Client: My target is a Bacteroidota protein containing a co-chaperone DjlA N-terminal domain: MTDKERLYEHMGELIYAIAMADGKIQKEEQDAIDEILKNHKWASNIKWSFDYEKEHHHTVREVYHKVMSYCIAHGPSEEYVEFVDVMIRVADASNGIDEDEYALINEFSYKLSEHFQGDLDKLH

The starting design is this antibody Fv: VH: QVQLVQSGAEVKKPGASVKVSCKASGYTLKLGVLNWMRQAPGQGLEWMGWILLNSGYTTYADKFQGRVTFTLDTSISTAYMELSRLRSDDTAVYYCARGTGVIIIGDPLPIWGQGTLVTVSS VL: DVVMTQSPLSLPVTLGQPASISCRSSQSLLLTDDVYLLHWYLQKPGQSPQLLIYEASNRFSGVPDRFSGSGSGTDFTLKISRVEAEDVGVYYCMQAPHLRHTFGQGTKLEIK

A model of the two together, with the target as the first chain:
């Protein structure tokens, strides 16, 4: 499995975590996920991991920690901006982002920024 | 060297629309989050919303939902805020501001535009 | 929305004396661990706001060390150990851990 295939499997895990943040995946969130996957180069990897997590009863926190650990171990990636964007789009799908979803997205973005401080300091 | 330069002051009549531009220099408007604020004369700062620079995804404060639109033209590194159906109480200085992070949503805002005065009078 | 309450709203200070500004939120500003997304800005007369303190207690680059921030949960404080003439302006706290960001009302610092 290539590094890109594995990276996009982690996007599927993140989508699962954000969609399940309030305990249930809403129809509108599922529709947004389907739209994100439409014509996506890595759609099969994203969908496979999303379905795997959904079927295997992992907690949202377990999935979140797995993805965070992988991202920290593999360093900065341009795709992390896409991860945040996709999480926002899924969260917004059911009449706007709720506080649980926002908290996960905000924490994810903050911890990645803290870990990769050197790249952020290029702006200053 | 990152700077945000806004368009000039505008005078509008009630019912009109205004479109304020915010042009980045030193860096492109491809990554991060751009916030919009306003400040009525003698009043405090009021958050209007943000736009995610990667995708153009927007979040608006409830007060402005349905009247405000944030857009991007990344080819010229410029963001726009359009406010419609103007009222006299929309008279304010409008600011764009951003953080230095590439993926931080709740980022502090060290980079502000100079502000754009919009005056709405009959 | 989270209500941010500053006190005092008007703060006349003698040059060289300390100043203290309080900011209280209607909900916790904790993001994670011990990180609070509470930021302080100064707007000098005729200028755009400028960042002073981020994440409750971190001084932004170039900010003099006479400025300090502290607090946790819902209660935060900005302190100036010895006020200088260049410190005149309006101070704002801003919360960012909640989806819709909000500012305090502002505290106008003047030299008396």

How does it sit?

Consultant: It lies across a mostly helical surface. Numbering each chain sequentially, heavy I103, I104 and I105 in CDR-H3 cover target residues including V81, Y102, L112 and S113. CDR-H2 meets target D85 and I88, while the light chain gathers around target Y102 and Y110. The structures, and every verdict on binding, are computed rather than measured.

Client: With that as the reference, what about V to L at heavy 102, plus D to E at light 33?

Consultant: Predicted binding holds level. The longer glutamate forms a salt bridge with target K111, which aspartate only grazes, but leucine gives up valine's packing on target L120. The effects may cancel; neither mutation is kept.

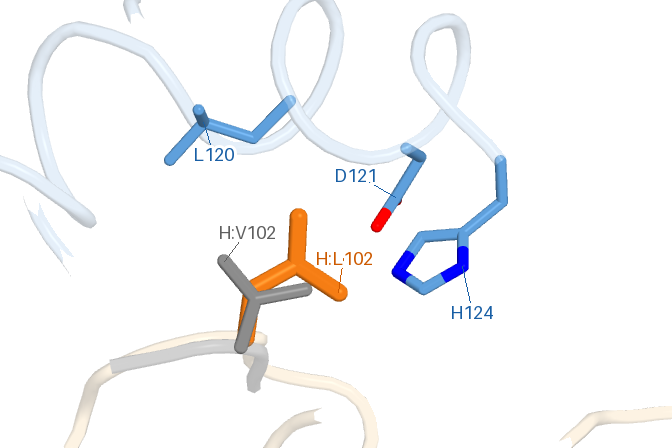
V to L at heavy 102, old side chain gray and new orange, with target L120, D121 and H124 in blue. Only one of the repeated predictions is pictured each time, with dashes for its possible hydrogen bonds; a bond that most other predictions lack is treated as absent in the text.

Client: And G to R at heavy 106?

Consultant: A predicted loss, so glycine stays. Its backbone hydrogen-bonds to target N106, whereas arginine loses that bond and merely brushes target Y102, N106 and Y110. This part of CDR-H3 probably needs glycine's smallness or flexibility.

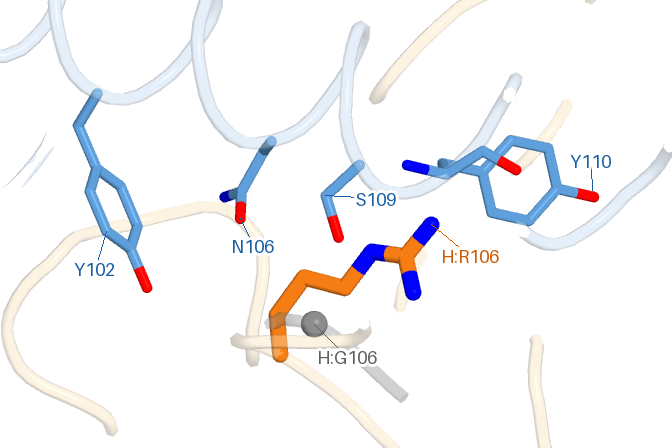
G to R at heavy 106, with target Y102, N106, S109 and Y110.

Client: What does I to V at heavy 105 do?

Consultant: The prediction hardly moves. The smaller valine keeps target Y102, trading target I88 and I105 for packing on N106 and a backbone hydrogen bond to S109. The reference stands.

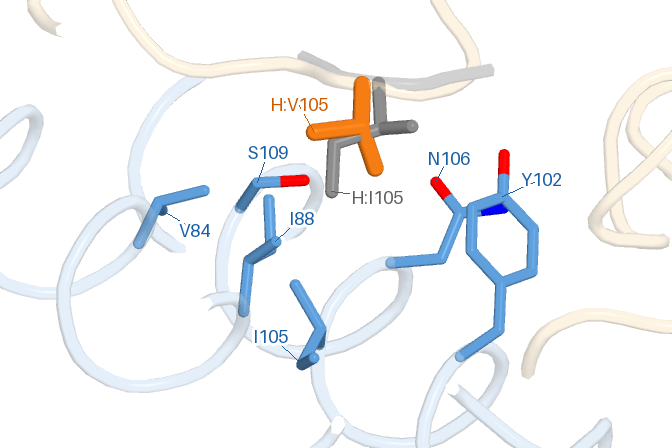
I to V at heavy 105, among target I88, Y102, I105, N106 and S109.

Client: Suppose L to H at light 31 comes with L to D at light 99?

Consultant: That brings a large predicted loss and is dropped. In the reference, light L31 rests against target N106 and Y110, and light L99 against target I97 and Y102. The new design cannot be placed reliably, so its contacts are unknown. Polar replacements may cover those tyrosines poorly, but neither mutation can be blamed alone.

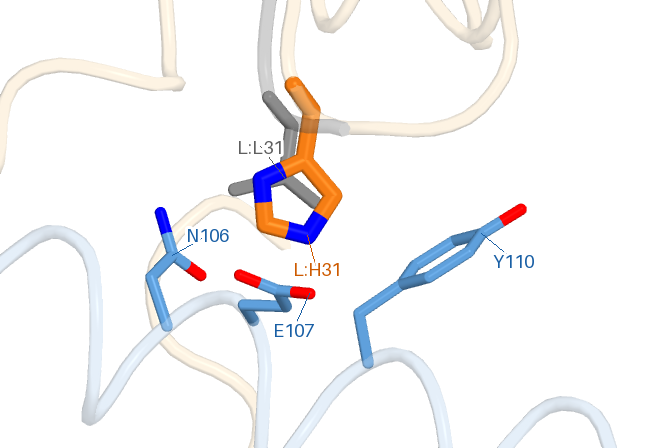
L to H at light 31, overlaid on the reference pose, with target N106, E107 and Y110.

Client: How about just L to V at light 99?

Consultant: Neither gain nor loss is predicted, and leucine remains. Valine, still hydrophobic, holds target Y102 and exchanges target I97 for packing and a backbone hydrogen bond with E99.

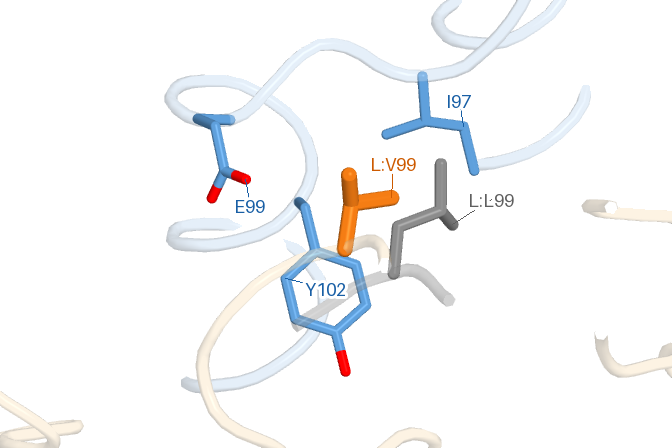
L to V at light 99, beside target I97, E99 and Y102.

Client: Take T to N at light 32 with A to F at light 96.

Consultant: It is a predicted tie, so neither carries forward. Asparagine still lies against target E107 and K111 but lacks threonine's hydrogen bond to E107. Phenylalanine keeps alanine's backbone bond to target Y102 without adding packing. Elsewhere, light D34 gains a salt bridge to target K111, while heavy I103 loses its backbone bond to target S109.

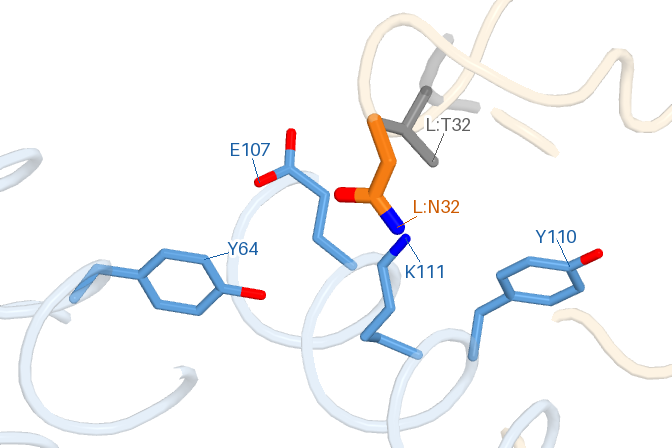
T to N at light 32, with target E107, Y110 and K111.

Client: And L to I at light 99?

Consultant: Essentially no predicted change. Both isomers cover target I97 and Y102, so the branching seems unimportant. The reference keeps leucine.

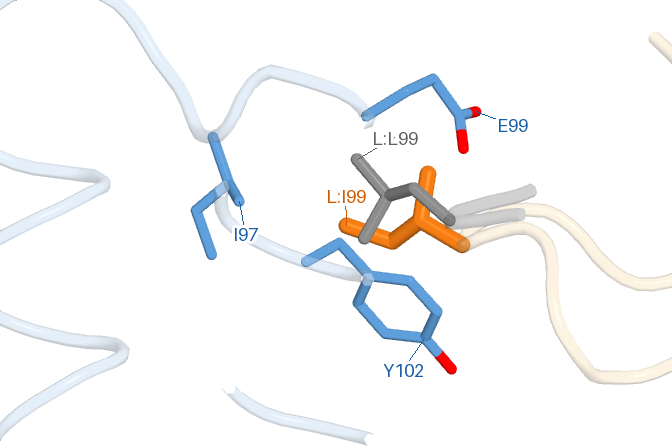
L to I at light 99, near target I97, E99 and Y102.

Client: What of L to M at heavy 31?

Consultant: Expected binding is about the same, and the mutation is set aside. Either hydrophobic side chain lets CDR-H1 lean on target V81.

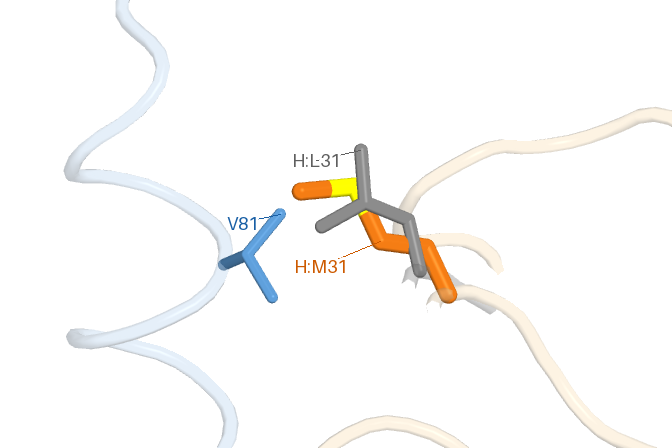
L to M at heavy 31, next to target V81.

Client: How does A to T at light 96 fare?

Consultant: It gives a predicted gain and becomes the reference. The backbone here, already bonded to target Y102, now also bonds to target N106, and heavy I105 settles against that same asparagine. Threonine may act indirectly, by adjusting the shape of CDR-L3.

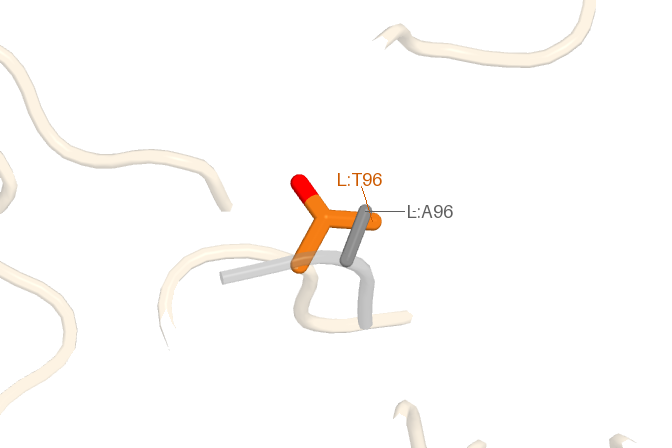
A to T at light 96, with no target residue near enough to show.

Client: What about I to H at heavy 104?

Consultant: The result is a predicted gain, so histidine joins light T96 in the reference. Isoleucine contacts target S113; histidine hydrogen-bonds to target N106 and lies against S109 and Y110. A ring that can both pack and bond plausibly suits this partly polar patch. Neighbouring heavy I103 picks up target S113 while losing packing on V81 and S109.

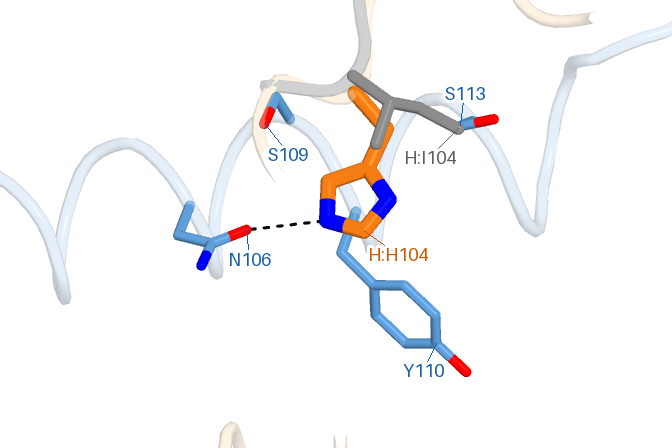
I to H at heavy 104, with target N106, S109, Y110 and S113.

Client: And L to S at heavy 31, together with S to Y at heavy 55?

Consultant: They leave predicted binding about even, and neither is adopted. Tyrosine replaces serine's hydrogen bond to target D85 with one to D92, and spreads over D85, I88 and R89. However, serine at heavy 31 largely surrenders leucine's contacts with target V81 and H124, and heavy L52 and N54 lose packing too, possibly offsetting the additions.

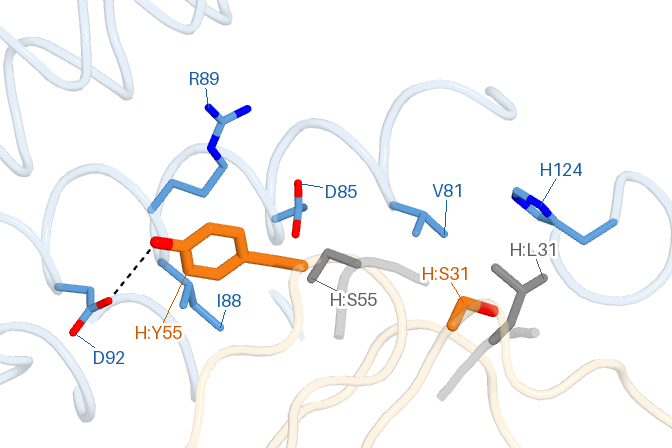
S to Y at heavy 55 and L to S at heavy 31, with target V81, D85, I88, R89, D92 and H124.

Client: Consider I to L at heavy 103 with L to K at light 99.

Consultant: No clear difference is predicted, so the reference holds. Leucine fills much the same hydrophobic patch, around target Y80, V84 and L112. Lysine preserves packing on target I97 and Y102, presumably through its long carbon chain, and adds a hydrogen bond to the I97 backbone.

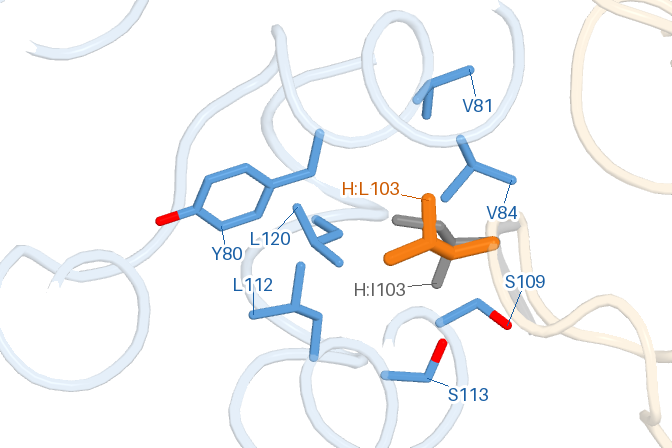
I to L at heavy 103, among target Y80, V81, V84 and L112.

Client: What happens with Y to T at heavy 57?

Consultant: This design is predicted to match the reference, which keeps tyrosine. Both residues touch target I88, suggesting that the ring is dispensable.

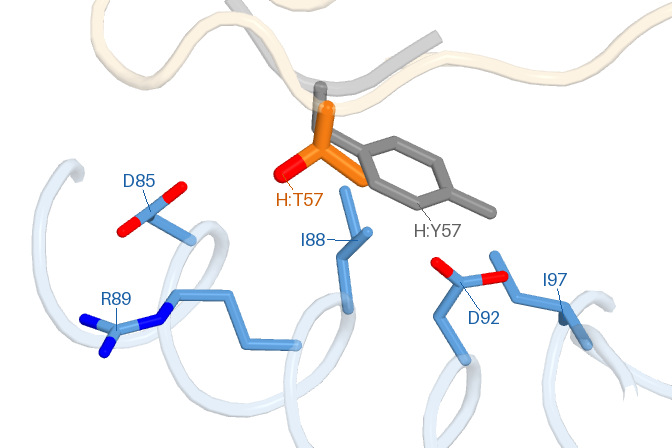
Y to T at heavy 57, with target D85, I88 and D92.

Client: And T to E at heavy 100, plus G to S at heavy 101?

Consultant: The pair earns a predicted gain, and both enter the reference. The old residues only skim target Q117. Now the serine hydrogen-bonds to target S113 and Q117, while the backbones of heavy E100 and V102 also bond to Q117. This polar network probably steadies CDR-H3 on the helix, though the two mutations' shares cannot be separated.

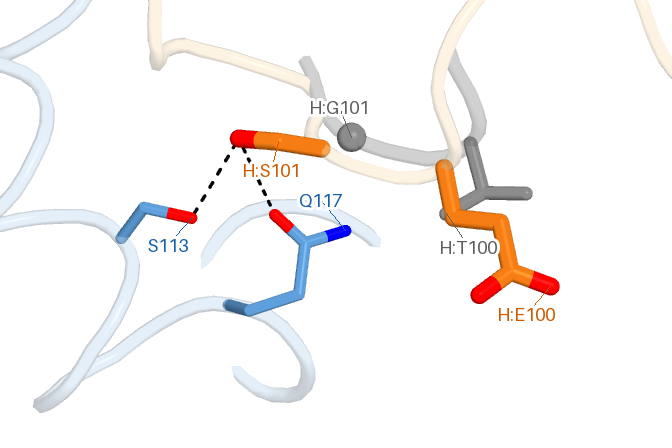
T to E at heavy 100 and G to S at heavy 101, with target S113 and Q117.

Client: How about T to V at heavy 59 with D to F at light 33?

Consultant: Predicted binding stays much as it is, so neither is retained. The originals faintly touch target I97 and K111, respectively, and their hydrophobic replacements find no lasting partner. Light E55 gains a hydrogen bond and packing with target Y110, without evident benefit.

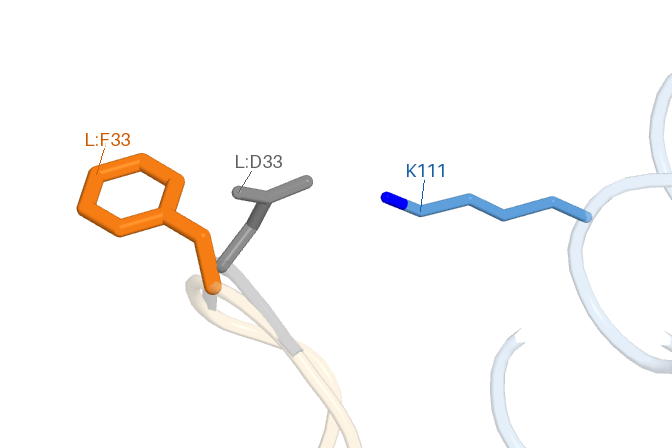
D to F at light 33, with target K111.

Client: Which design is best overall?

Consultant: The one combining light T96 with heavy E100, S101 and H104, a large predicted gain over the start: VH: QVQLVQSGAEVKKPGASVKVSCKASGYTLKLGVLNWMRQAPGQGLEWMGWILLNSGYTTYADKFQGRVTFTLDTSISTAYMELSRLRSDDTAVYYCARGESVIHIGDPLPIWGQGTLVTVSS VL: DVVMTQSPLSLPVTLGQPASISCRSSQSLLLTDDVYLLHWYLQKPGQSPQLLIYEASNRFSGVPDRFSGSGSGTDFTLKISRVEAEDVGVYYCMQTPHLRHTFGQGTKLEIK

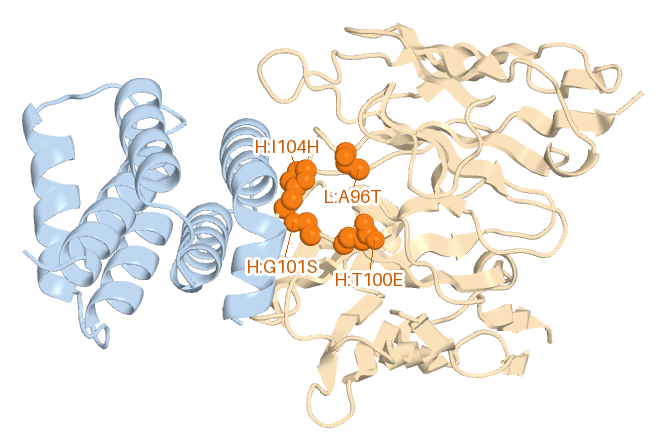
The final complex, target pale blue and binder pale orange, with side chains that differ from the start as orange spheres.

Client: So what does this target want?

Consultant: The predictions favor a CDR-H3 mixing hydrophobic packing with hydrogen bonds. That means aliphatic side chains at heavy 103 and 105, histidine at heavy 104 facing target N106 and Y110, and the heavy E100 and S101 pair by target Q117. In the light chain, they favor threonine at 96, leucine at 31 against target Y110, and enough hydrocarbon at 99 to cover target Y102.

They argue against replacing heavy G106 with bulky arginine, or combining histidine at light 31 with aspartate at light 99. Conservative hydrophobic swaps make little predicted difference.